Engineer: The target is a DUF4192 family protein, with this sequence: MSISFFDTIVSLKCLNEIIVGDNVQDEKILIETFIKHALIAEQTQMTGDYKRGNKSNKALLAILDQLKQSSELATAVLDELFLHENSFVLYVCSIYAIIVDYRRADAVKMLEKIAGIEQNNMTGFHAGIVLEQYESGELFKLYGVCK

The starting minibinder is: MYDINFLLSLHYLLKGRVSNAKIKYQLMKMIAKQDVEDIVKATKEKIGSELTDEEIEQLREIKEEVLKNQ

The two are predicted to dock like this:
């Protein structure tokens, strides 16, 4: 018997820890990366540092691509992001929830809230545009999803 | 890569669809801090549209107006 029962158990535990650890690490990393880059994008919108803002928006879109490919990941990440306090984080989270078809009614209500409360700032203005693009169906084309 | 929301907002501004004065001025300041050629490239890449020569000239006029008032 060339493989012991303990060696098999350790191997299975190691594989499970890698898979579970990678999934938990991926979710946590994605949430932290999302929040970081959303806050940078908000700040650069105000300061006009468009090169830094564009880099952050690229990172956010890479997160969206991952959420499109896994409903389990999308659920875990978006549920946590919906609890965030910052309106710009909630704004981007709501767009991504619409695009991946997760809690879409909640996302629409959040965008309506942001557009109504923040009428004199850029985030509220963007939320209004996004709602118009959603109603027309153009939002999905802009984010690379067929209707 | 430019933010899709900025590019859409710029389109609204150029079409005269931004009535809020604070938002309009903020958008003009954002335009003034960017290269017009980069905006043109990004609009084609991200929105799938080409800005007209008139729209490009409007962007240059906006930049000039903002810088003149600083």
């Amino acid at each position: 018997m060339s493989i012991s029962f303990f060696d098999t158990i350790v191997s299975l535990k190691c594989l499970n820890e890698i898979i579970v650890g990678d999934n938990v690490q991926d979710e946590k990393i994605l949430i932290e990366t999302f929040i970081k880059h959303a806050l940078i994008a908000e700040q650069t919108q105000m300061t006009g540092d468009y090169k830094r803002g564009n880099k952050s928006n690229k990172a956010l879109l890479a997160i969206l691509d991952q959420l499109k490919q896994s409903s389990e990941l999308a659920t875990a990440v978006l549920d946590e992001l919906f609890l965030h306090e910052n309106s710009f984080v909630l704004y981007v989270c709501s767009i991504y929830a619409i695009i991946v078809d997760y809690r879409r009614a909640d996302a629409v209500k959040m965008l309506e809230k942001i557009a109504g409360i923040e009428q004199n700032n850029m985030t509220g203005f963007h939320a209004g545009i996004v709602l118009e693009q959603y109603e027309s169906g153009e939002l999905f084309k802009l984010y690379g999803v067929c209707k | 890569m430019y933010d899709i929301n900025f590019l859409l907002s710029l389109h609204y501004l150029l079409k005269g669809r931004v009535s809020n004065a604070k938002i309009k001025y903020q958008l003009m300041k954002m335009i003034a801090k960017q290269d017009v050629e980069d905006i043109v490239k990004a609009t084609k890449e991200k929105i799938g549209s080409e800005l007209t020569d008139e729209e490009i000239e409007q962007l240059r006029e906006i930049k000039e107006e903002v810088l003149k008032n600083q």

All structures and binding effects here are computed predictions, not experimental measurements.

Up, down or flat: how does the binder substitution K46->Q affect binding?

Analyst: Far up, by prediction, and this variant becomes the incumbent, the design that later substitutions build on. In binder helix 3, lysine and glutamine alike only graze target L142. Elsewhere, binder M1 gains contact with target K58 and L61, while binder L8 loses target L142. These contacts do not readily explain so large a gain.

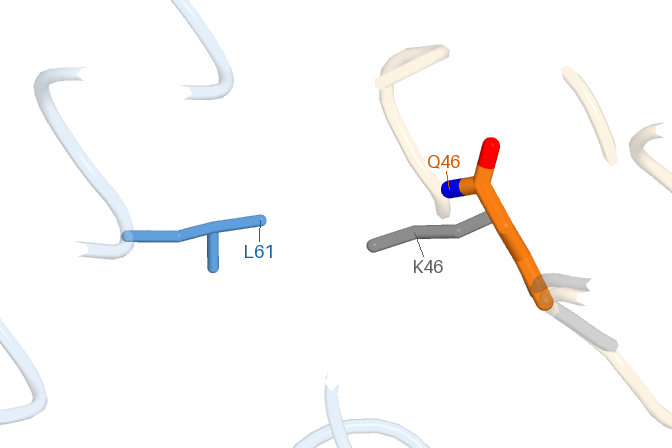
Binder K46->Q, with the old side chain gray, the new one orange and target L61 blue. These views use one predicted model apiece and draw its polar contacts as dashes; the description keeps to bonds found in a majority of the models.

Engineer: Do N5->V, M30->Q and I47->V together reduce binding?

Analyst: No, they increase predicted binding, and all three join the incumbent. In helix 1, binder N5 hydrogen-bonds to target Y91 and Y143; valine gives up those bonds, keeps target H126 and adds I129 and V130. In helix 2, binder Q30 replaces methionine's packing against target Q45 with a hydrogen bond to its backbone. In helix 3, the shorter V47 only brushes target L142. Valine plausibly suits its nonpolar neighbors, but no substitution can take sole credit.

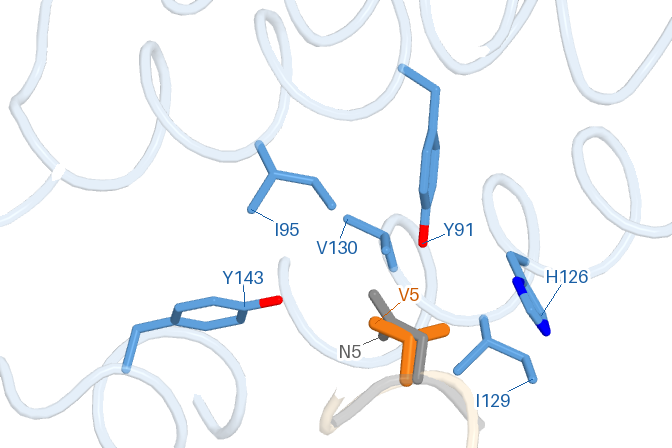
Binder N5->V with target Y91, H126, I129, V130 and Y143.

Engineer: Is the binder improved by D3->G?

Analyst: It appears not; modelled binding worsens sharply. In the binder's opening loop, D3 lightly touches target N54, N57, H126 and Y143, and glycine retains only N57. Binder M1 and Y2 also lose their packing against target L61 and N54, respectively. Glycine's flexibility may unsettle this loop.

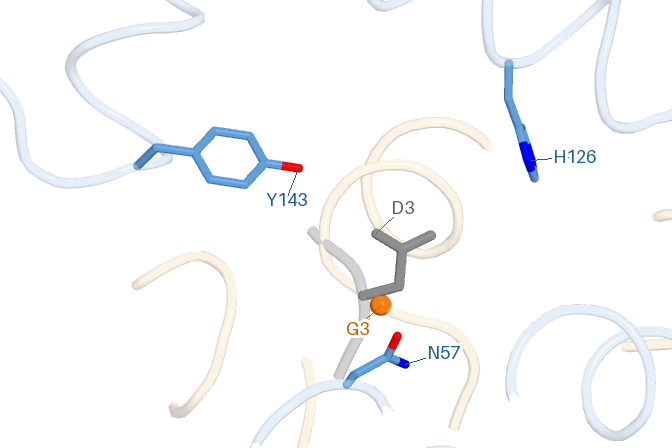
Binder D3->G with target N57, H126 and Y143.

Engineer: Would one expect F6->I to bind less well than the incumbent?

Analyst: No, comparable binding is expected, and a tie leaves the incumbent in place. This helix 1 position trades a faint contact with target H126 for packing against target Q45, with no evident benefit.

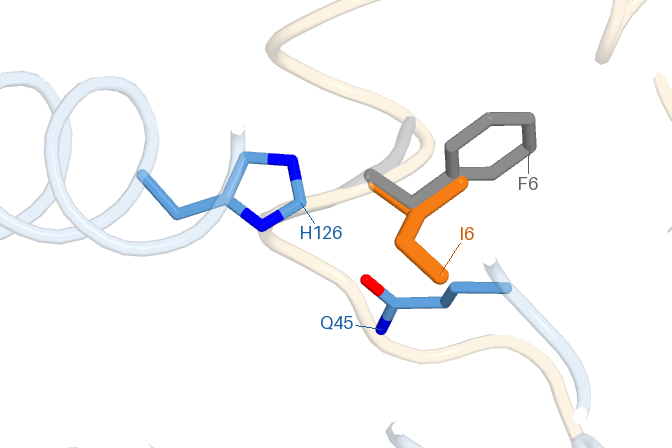
Binder F6->I with target Q45 and H126.

Engineer: Does the variant with D3->W, N20->S and I23->L lose or gain affinity?

Analyst: It loses predicted affinity and is set aside. Tryptophan reaches target A41, N57, L60, F88 and V92, and leucine in helix 2 keeps isoleucine's partners. However, serine in the loop before that helix loses the hydrogen bond to target N120. The extra packing may not repay that loss or the removal of aspartate, though the effects cannot be separated.

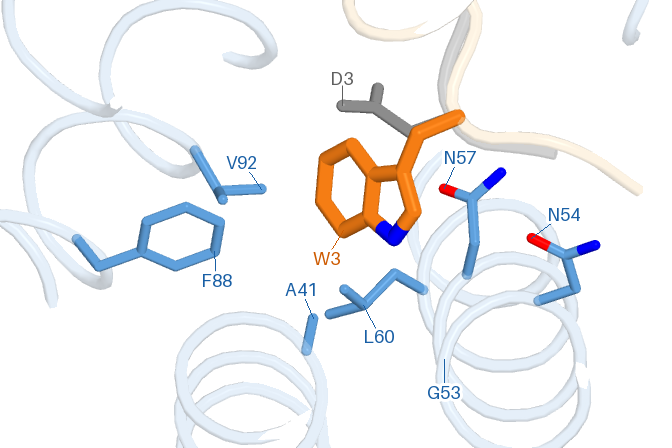
Binder D3->W with target A41, N57, L60, F88 and V92.

Engineer: Up, down or flat for Y2->F, Y12->K and R17->K?

Analyst: Flat, in the predictions. Binder F2 still lies against target Y50 and N54. In helix 1, K12 keeps target I129 and replaces tyrosine's hydrogen bond to target E132 with a salt bridge, while binder loop position 17 loses its own bridge to E132. One charge pair may stand in for the other.

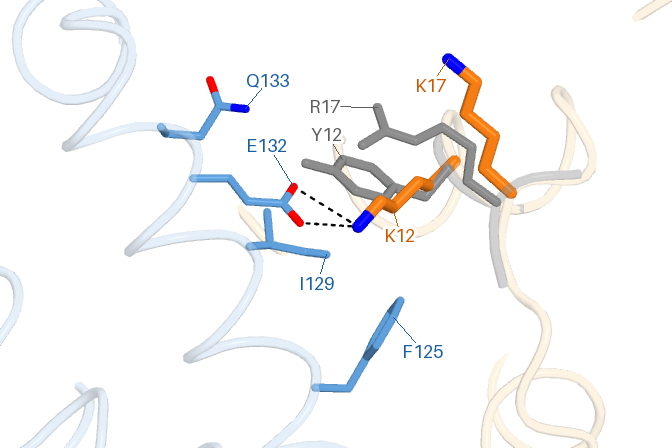
Binder Y12->K and R17->K with target F125, I129, E132 and Q133.

Engineer: Do Y12->L, R17->N and Q26->A reduce binding?

Analyst: No, computed binding holds. Binder positions 12 and 17 both let go of target E132, so those polar contacts look dispensable even without a replacement. Leucine preserves the nonpolar contact with target I129, and binder position 26 only skims target M122 either way.

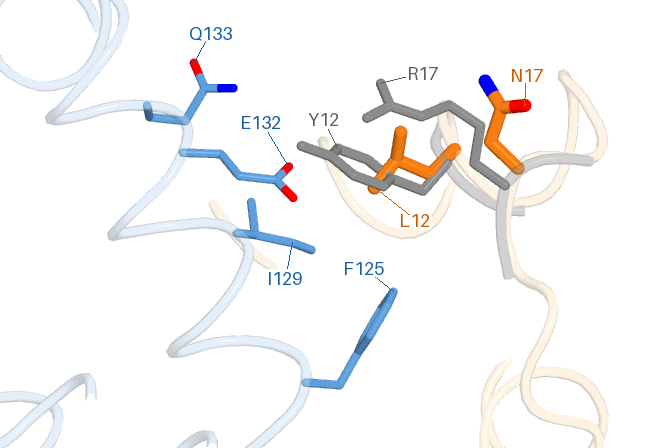
Binder Y12->L and R17->N with target F125, I129, E132 and Q133.

Engineer: Is the binder improved by Q26->M?

Analyst: It appears not; predicted binding hardly changes. Methionine in helix 2 settles against target M122 more fully than glutamine does, but binder I23 loses that same partner, so the packing may simply be redistributed.

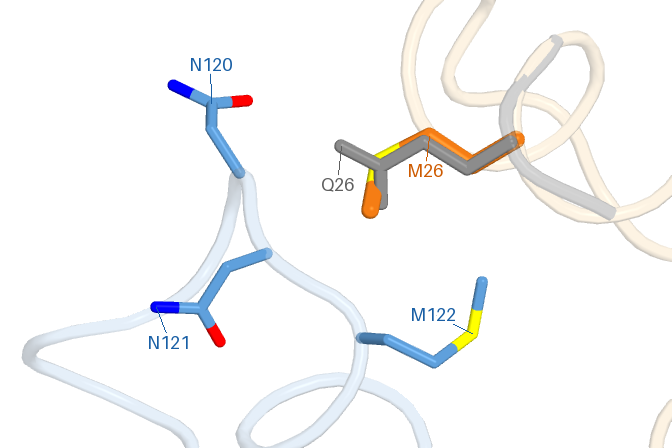
Binder Q26->M with target N120, N121 and M122.

Engineer: Would one anticipate weaker predicted binding with L27->Y, Q30->T and K33->N?

Analyst: No, similar binding is predicted. Along binder helix 2, tyrosine keeps target M122, adds F125 and hydrogen-bonds to H126. Threonine preserves the bond to the target Q45 backbone, while asparagine loses the one to the target T47 backbone. Binder I23 also loses target M122 and F125, so gains and losses may cancel.

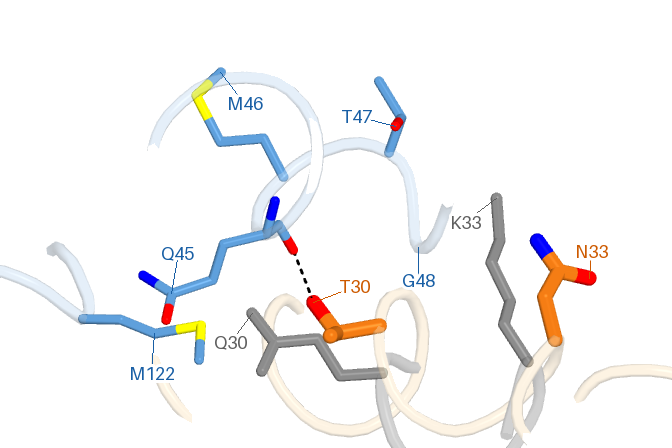
Binder K33->N and Q30->T with target Q45, M46, T47 and G48.

Engineer: Does Y12->R lose or gain affinity against the incumbent?

Analyst: Neither, by prediction. Arginine forms a salt bridge with target E132 and lies against target F125 and I129. Tyrosine, lysine, leucine and arginine all reach I129, which suggests that a stretch of nonpolar side chain is enough here.

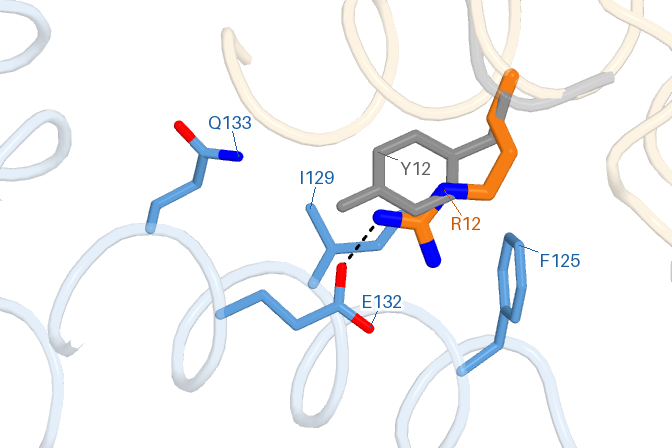
Binder Y12->R with target F125, I129, E132 and Q133.

Engineer: Up, down or flat for Y2->W, V5->T and N20->D?

Analyst: Far down, as modelled. Binder W2 keeps target Y50 and N54 but loses its backbone hydrogen bond to target N57. Threonine bonds to target Y91 while giving up I129 and V130, and aspartate loses the bond to target N120. Threonine resembles the original binder N5 in favoring a polar partner over nonpolar packing, which may hurt, but any of the three could be responsible.

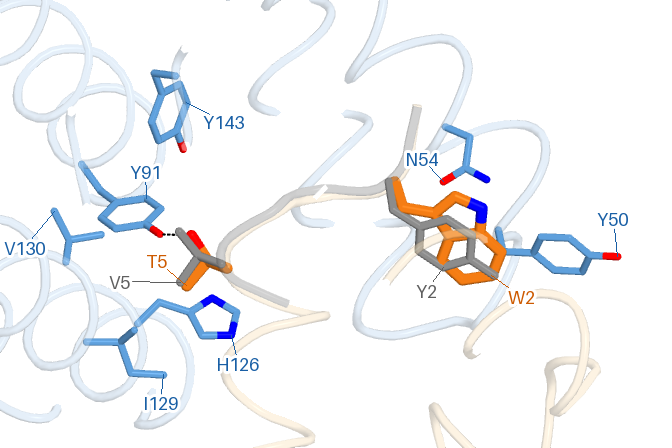
Binder V5->T and Y2->W with target Y50, N54, Y91, I129 and V130.

Engineer: Does M1->E reduce binding?

Analyst: No, binding is predicted to hold. The binder's first residue keeps its backbone hydrogen bond to target N57 and its contact with L61, and adds target K58. A backbone bond needs no particular side chain, which may explain the tolerance.

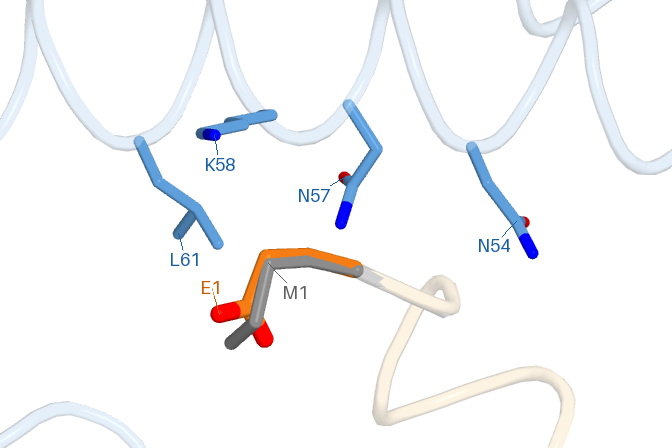
Binder M1->E with target N54, N57, K58 and L61.

Engineer: Is the binder improved by I4->W, S9->W and K22->Q?

Analyst: It appears not; computed binding is much worse. In binder helix 1, W4 adds target Y143 and a hydrogen bond to the L142 backbone, and W9 adds target I129. Position 22 in helix 2 remains marginal. Binder V5 loses target V130, so the two bulky rings may shift the helix out of place despite their added contacts.

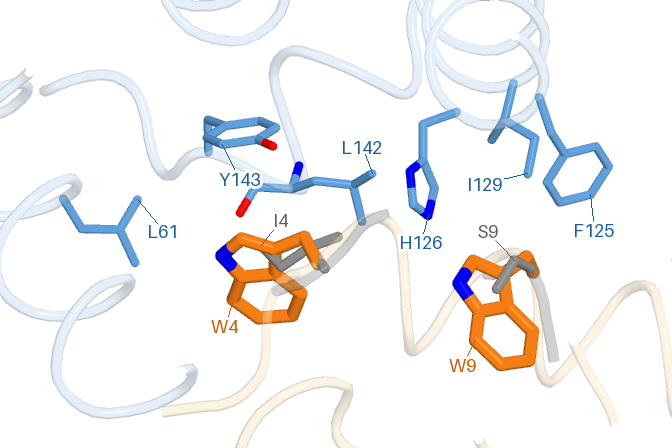
Binder I4->W and S9->W with target F125, I129, L142 and Y143.

Engineer: Would one expect H11->I to bind less well than the incumbent?

Analyst: No, about equal binding is expected. Neither side chain at this helix 1 position makes lasting contact with the target, which probably explains the indifference.

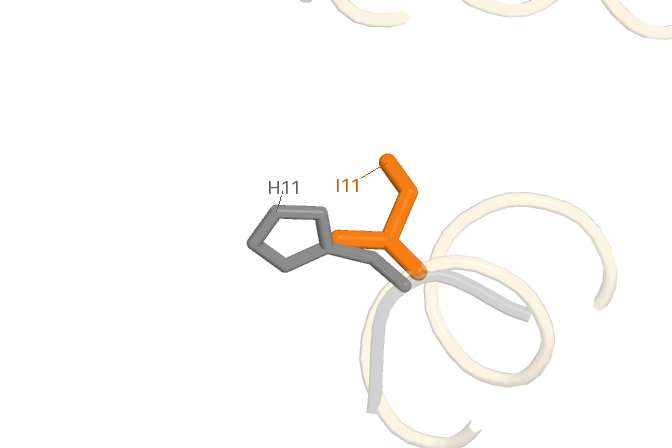
Binder H11->I, with no target residue near enough to draw.

Engineer: Is affinity lost or gained with Y2->K, N20->E and I23->W?

Analyst: Much predicted affinity is lost. Binder K2 gives up packing against target Y50 and N54, and binder positions 1 and 2 both lose their backbone bonds to target N57. Glutamate loses the hydrogen bond to target N120, while tryptophan keeps target N121, M122 and F125. Every variant replacing binder N20 fares worse, though none changes it alone.

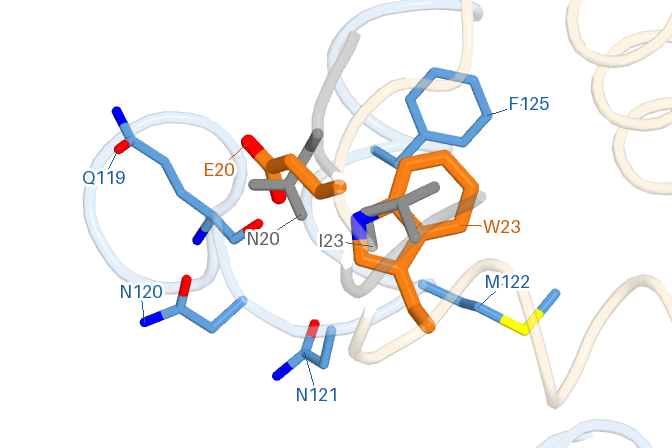
Binder I23->W and N20->E with target N120, N121, M122 and F125.

Engineer: Up, down or flat for S9->A?

Analyst: Flat, by prediction. Both small side chains in helix 1 rest against target F125, so serine's hydroxyl seems unnecessary.

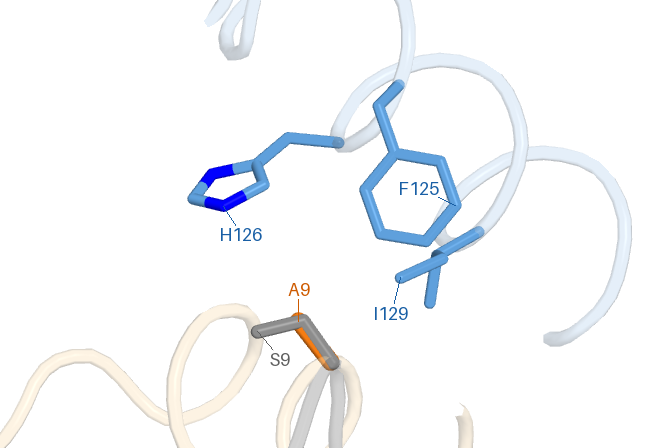
Binder S9->A with target F125, H126 and I129.

Engineer: Which design is best overall?

Analyst: The incumbent carrying K46->Q, N5->V, M30->Q and I47->V. It is predicted to bind far better than the start, with a confidently modelled interface. Its sequence is: MYDIVFLLSLHYLLKGRVSNAKIKYQLMKQIAKQDVEDIVKATKEQVGSELTDEEIEQLREIKEEVLKNQ

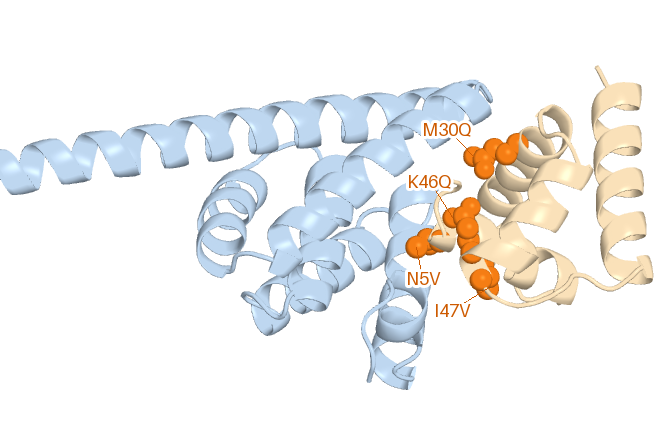
The final complex, with the target pale blue, the binder pale orange and side chains that differ from the start as orange spheres.

Engineer: What does this target want from a binder?

Analyst: The predictions favor mostly nonpolar coverage of target M122, F125, I129 and V130, supplied by binder V5, L8, Y12, V18, I23 and L27, with a small residue at 9 and with I4 against target L142. In the binder's opening loop, they favor aspartate at 3, tyrosine or phenylalanine at 2 against target Y50 and N54, and backbone bonding to target N57. Binder N20 bonded to target N120 looks worth keeping, as does a polar residue at 30 bonded to the target Q45 backbone, though neither is tested alone. Glutamine is strongly favored over lysine at binder position 46, for unclear reasons.

Binder positions 1, 6, 11, 12, 17 and 26 tolerate the changes tried, and salt bridges to target E132 seem optional. The clearest thing to avoid is glycine at binder position 3. Combined variants also argue against polar residues at 5, lysine or tryptophan at 2, replacing N20, and paired tryptophans at 4 and 9.